# Side-chain substitutions in a minibinder against a DUF2442 protein

The site on this DUF2442 domain-containing protein from Cyanobacteriota posed a problem of mixed chemistry. Acidic side chains on its strands lay near loops bearing serines, a proline, a tyrosine and a methionine, so a binder had to cover nonpolar surface without stranding polar groups. Every structure and binding outcome described here came from computation, and none from experiment.

Target sequence: MEKCHDVQQIDFEGAVMILSVDNRRYLLPLSEVSPRLASAGDIERKAYRVSPSGYGIHWPILDEDLSIDGLLKLAEQLSQNRSNEGGFVTIE

Starting design, a helical minibinder of 85 residues: DDVDYKEVAELLSMLAEQPDHNSGAHFSAILFLDYILSGDDKSAIILFFIARRRMKKRPEYKDILKLAEKIFRKLMRRYRRRARQ

Backbone model:
């Protein structure tokens, strides 16, 4: 497979996923990302693997798979659909 | 290599032609192939069983699953041969 994305960082702070992809940084509320991740503890959240091409992330313990394209589309939607107190996205 | 990369390319094409790319069955099938191409046979095996479980519930994946199983049998030959070395 051709390289899809350069996944640089995946971290979790409270109920927020910190995602660095292709030299941009995103803060994604876990409630918008995945109910399984939102309800999981730190150990389960951190037990992930990024696919070799950067297509996606999988969490074996949680049985959850997410595509990077899907996460980036979510970030764009949250930025466009700004509610008063809804999700947020940061670009570094 | 025991894996036939023409079959891998065919499965990628079939997946790209699916109308819904946002299902867990679709994601895990792509990840399966991504691990095969990188040479990570153990991860590919794990993802195959995840993808198979998800695809069996969906009739639209019948032909995709059939080709994925064919690819998986060749992956298992590669994996078993490497394990004996």

Each step was compared with the best design so far, and only improvements were carried forward.

## G24Q

In the G24Q variant, predicted recognition of the target was far better. G24, in the binder's second helix, had made no steady contact, whereas glutamine hydrogen-bonded to target E64 and the backbone of target D65. Its amide probably supplied the reach and hydrogen-bond donors that glycine lacked. The substitution was kept.

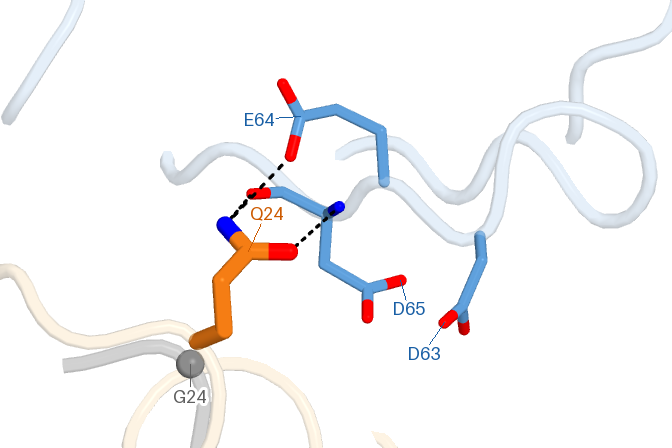
G24Q beside target D63, E64 and D65, with the old side chain gray, the new one orange and target residues blue. Each close-up shows one of several predicted models, with close polar atoms joined by dashes; the discussion ignores those that don't recur across predictions.

## L37W

Taken alone, the L37W variant was predicted to bind about as tightly as the best design so far. Both side chains at this second-helix position lay against target M1, and binder I30 lost its contact with that methionine. The ring found no new partner, and leucine stayed.

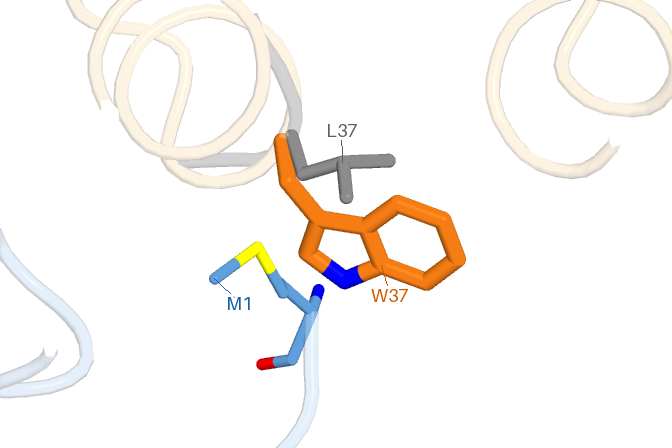
L37W beside target M1.

## I30Y

When I30Y was introduced, the computed verdict for binding was severe impairment. I30, in the second helix, had rested on target M1 and Y55. The variant could not be placed reliably, so crowding by the larger ring was only a possible explanation.

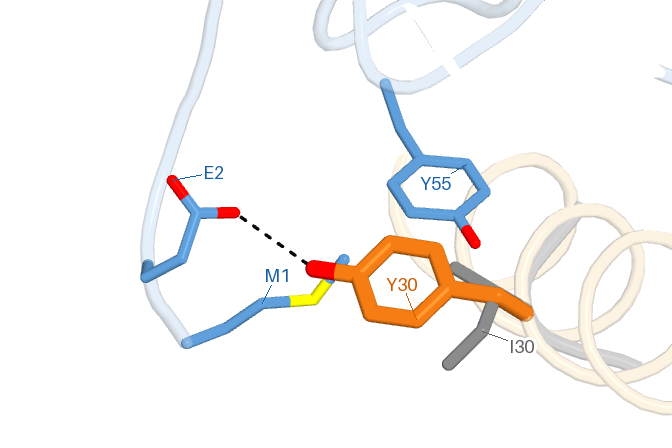
I30Y with target M1, E2 and Y55.

## I30R

In the I30R variant, modelled recognition was far poorer. Arginine still touched target Y55, but both this position and binder D34 lost contact with target M1. A long, charged side chain seemed ill suited to this nonpolar spot.

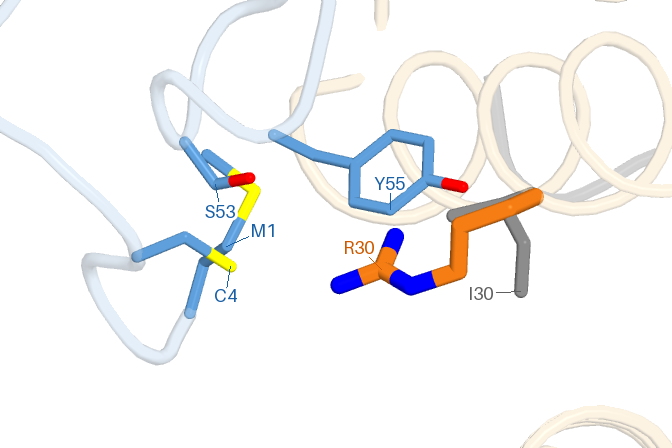
I30R with target M1, C4, S53 and Y55.

## R54P

On its own, R54P was expected to weaken binding greatly. From the third helix, R54 had formed salt bridges with target D63 and D65 and a hydrogen bond to the D63 backbone, despite the like charge of target R36 nearby. The variant gave no trustworthy pose, but proline could not supply those bonds and may also have distorted the helix.

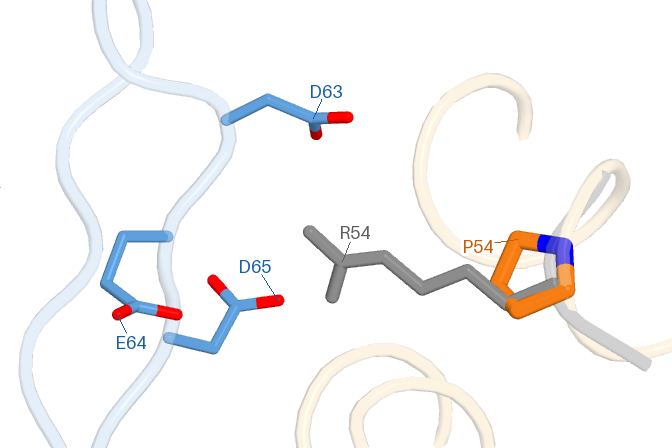
R54P with target D63, E64 and D65.

## D40Y

With D40Y, the predicted verdict was impaired binding. This binder loop residue exchanged a salt bridge with target R49 for packing against target P52. The charge pair was apparently worth more than the ring contact.

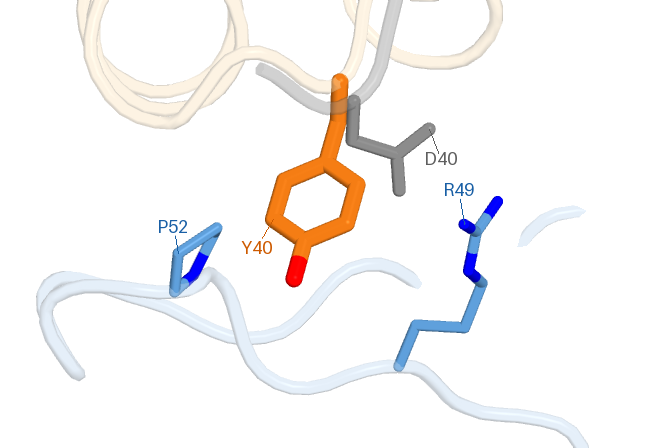
D40Y with target R49 and P52.

## F27M

In the F27M variant, computed recognition was far better. Methionine retained this second-helix position's contacts with target D65, L66 and S67 and added Y55. Elsewhere, binder L12 gained contact with target M1, while binder Q24 lost its hydrogen bond to target E64. A flexible chain may have fitted this surface better than a rigid ring. F27M was kept alongside G24Q.

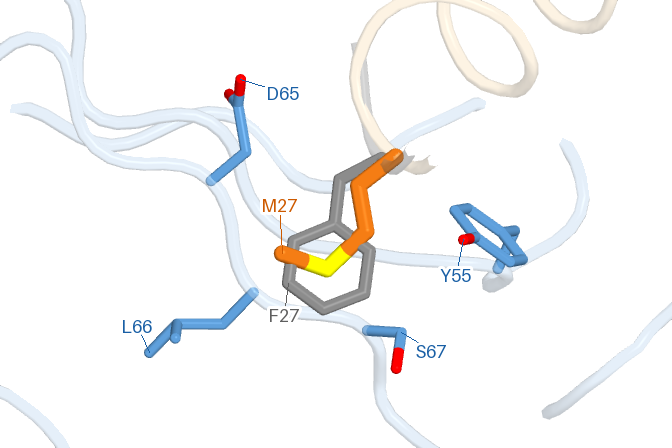
F27M with target Y55, D65, L66 and S67.

## L12F and M27V

Taken together, L12F and M27V were predicted to tighten binding. In the first helix, F12 touched target M1 as leucine had. V27 kept target D65 and L66 but gave up Y55 and S67. Binder Q24 regained its bond to target E64, and binder I30 lost target M1. The restored bond may have helped, but neither substitution could be credited separately. Both were carried forward.

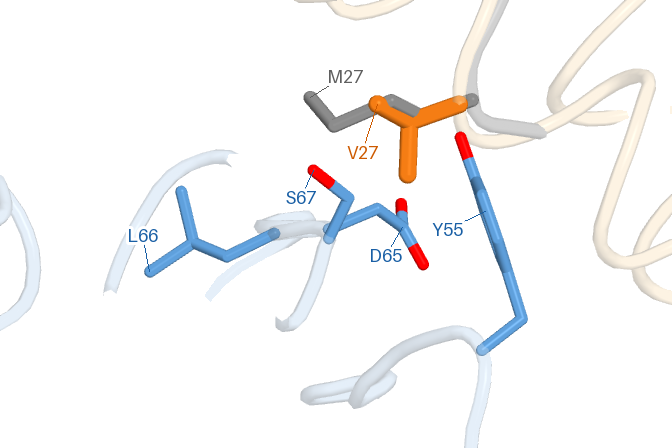
M27V with target Y55, D65, L66 and S67.

## V3I and V27I

When V3I and V27I were introduced, the computed verdict was essentially no change. Binder loop position 3 had no steady target contact with either side chain. I27 added target S67 to valine's contacts with D65 and L66, without evident benefit to the pair, and both valines stayed.

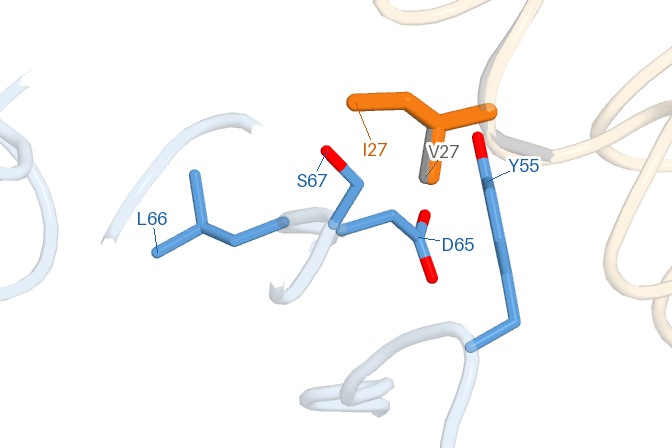
V27I with target Y55, D65, L66 and S67.

## D34W

In the D34W variant, predicted recognition was far poorer. D34, in the second helix, had hydrogen-bonded to target S51 and to both the side chain and backbone of S53. Tryptophan touched target M1, C4, S53 and Y55 but made none of those bonds, and binder F12 lost target M1. Broader packing apparently could not replace a carboxylate matched to the serine loop.

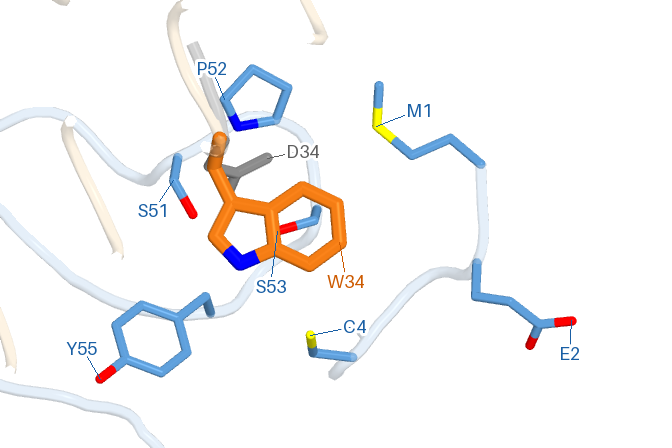
D34W with target M1, C4, S51, S53 and Y55 among the surrounding residues.

## L31F

Taken alone, the L31F variant was expected to bind less tightly than the best design so far. L31, in the second helix, had lain against target Y55, G56 and D65. Phenylalanine lost D65 and added target S51, I57 and H58, while binder L47 lost its contact with H58. The ring may have intruded on a neighbour's packing.

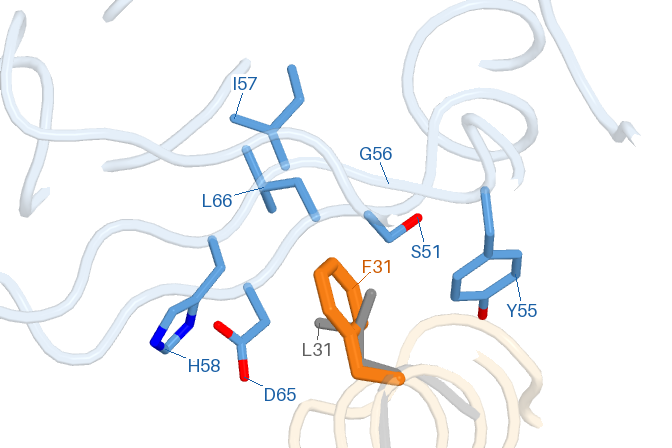
L31F with target S51, Y55, G56, I57, H58, D65 and L66.

## L37M

With L37M, the modelled verdict for binding was little or no change. Methionine met target M1 as leucine and tryptophan had, suggesting a contact with loose demands on shape. Leucine was retained.

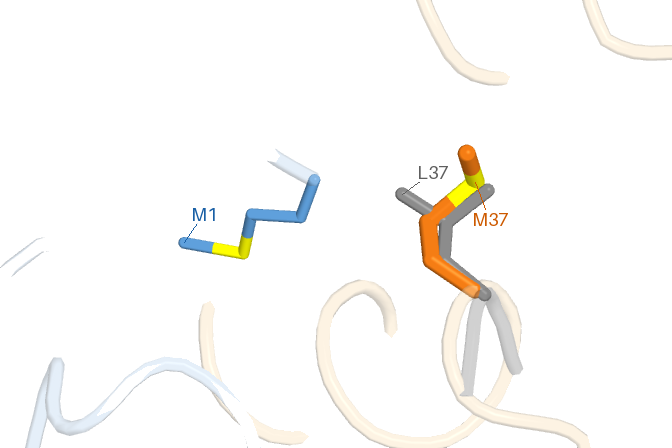
L37M beside target M1.

## K56L

In the K56L variant, predicted recognition was intact. Neither side chain at this binder loop position touched the target steadily, which probably explained the indifference. The substitution was not kept.

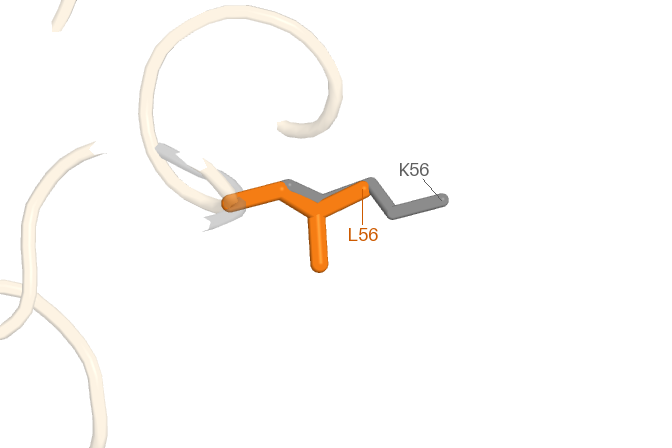
K56L, with no target residue near enough to draw.

## I46E

By itself, I46E was computed to leave binding about as tight as before. I46, in the third helix, had no steady target partner, whereas glutamate formed a salt bridge with target R49. The cost of taking water from both charges may have offset their attraction. Isoleucine stayed.

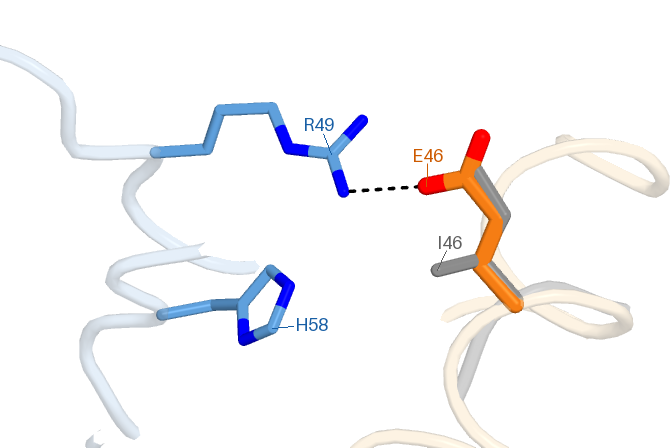
I46E with target R49 and H58.

## I30V

When I30V was introduced, the predicted verdict was no appreciable change. Valine preserved the contact with target Y55, so a smaller branched side chain seemed sufficient. With no gain, I30 remained.

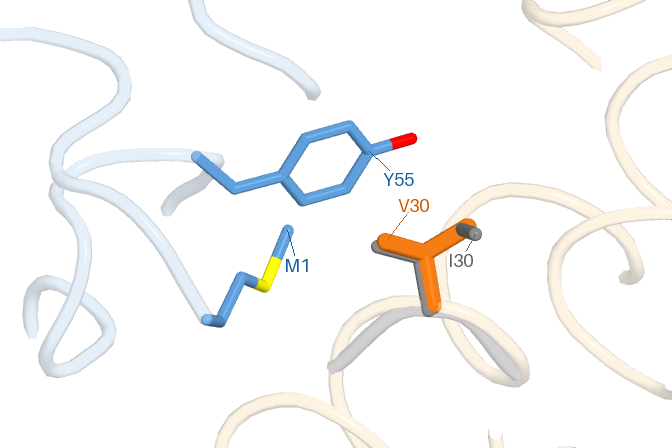
I30V with target M1 and Y55.

## H26W and I30W

In the variant with H26W and I30W, modelled recognition was far poorer. In the second helix, H26 had only grazed target Y55, while I30 sat against it. No reliable pose emerged to explain the result. Excess bulk at position 30 would fit the earlier steps, but H26W could also have contributed.

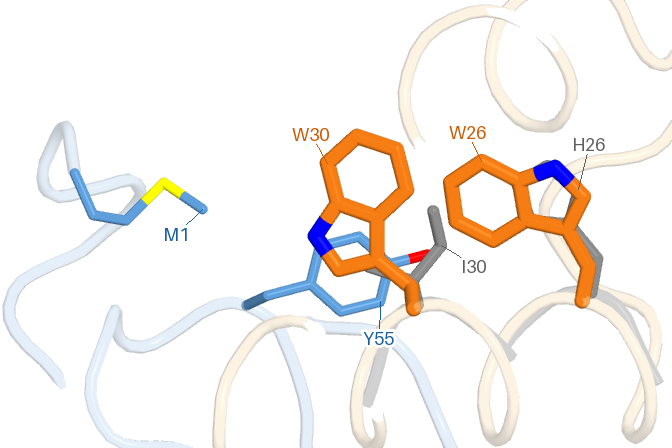
H26W and I30W with target M1 and Y55.

## I30F and Y35Q

Together, I30F and Y35Q were predicted to weaken binding greatly. F30 still touched target Y55, and Q35, further along the second helix, touched target P52 as tyrosine had. Binder D34 lost target M1, as it had with I30R. This hinted again at crowding from position 30, although the two effects were not separated.

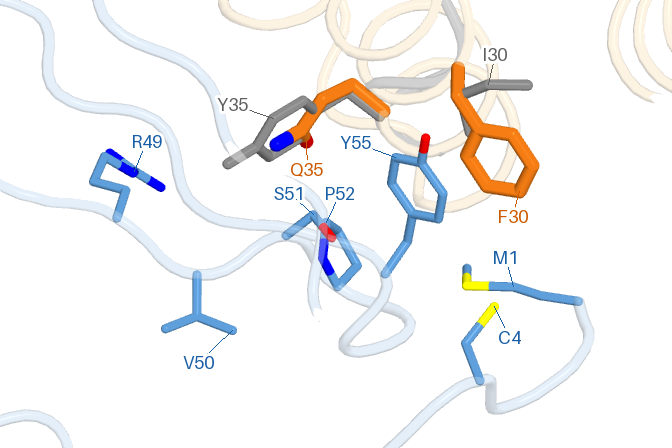
I30F and Y35Q with target residues including M1, R49, P52 and Y55.

## V27M and L37F

When V27M and L37F were introduced, the computed verdict was severe impairment. M27 added target Y55 and S67 to valine's contacts, and F37 stayed against target M1. However, binder Q24 lost its bond to target E64, and binder L47 lost target H58. Those losses may have mattered, but methionine had earlier improved on phenylalanine despite the same broken bond, and neither substitution could be blamed alone.

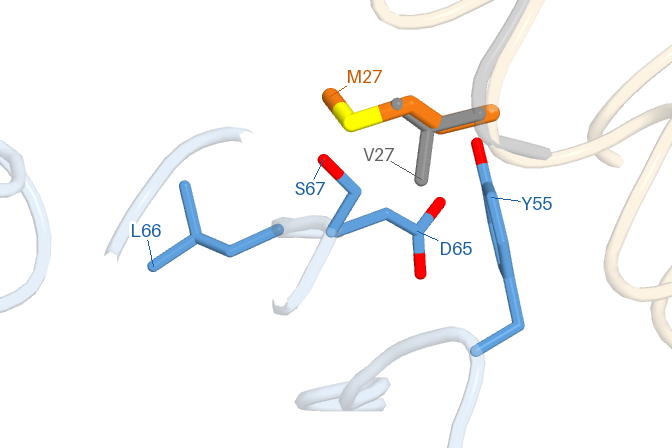
V27M with target Y55, D65, L66 and S67.

## The design with L12F, G24Q and F27V

The best design overall came from the step combining L12F and M27V. It had a confidently modelled interface and was predicted to bind far better than the start.

Its sequence: DDVDYKEVAELFSMLAEQPDHNSQAHVSAILFLDYILSGDDKSAIILFFIARRRMKKRPEYKDILKLAEKIFRKLMRRYRRRARQ

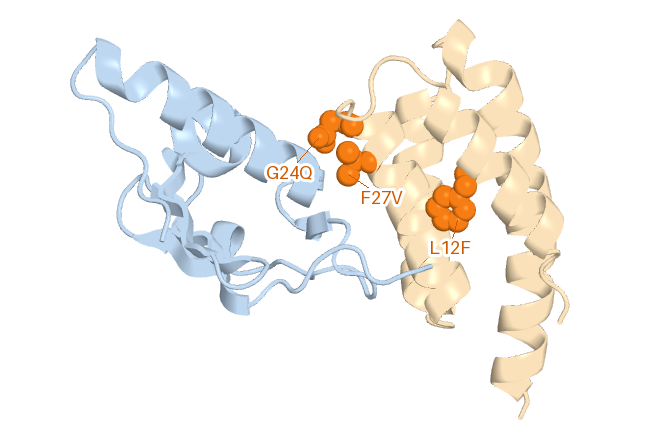
The whole complex, with the target pale blue, the binder pale orange and side chains that differ from the start as orange spheres.

## What the predictions favored

The predictions favored a second helix with well-matched polar groups: an amide at binder position 24 for target E64 and the D65 backbone, and a carboxylate at 34 for target S51 and S53. Complementary charges flanked it, with binder R53 and R54 facing target D63, R54 also reaching D65, and binder D40 preferred to tyrosine near target R49.

The packing positions on that helix favored modest aliphatic side chains: valine or isoleucine at 27 against target D65 and L66, the same at 30 against target Y55, and leucine at 31 over target Y55 and G56. Target M1 accepted larger nonpolar partners, including phenylalanine at binder position 12 and leucine, methionine or tryptophan at 37.

The predictions disfavored aromatic or long charged residues at binder position 30, phenylalanine at 27 or 31, proline at 54, and trading the polar bonds of 34 or 40 for ring packing. Added contacts alone were a poor guide, especially when existing ones were lost in exchange.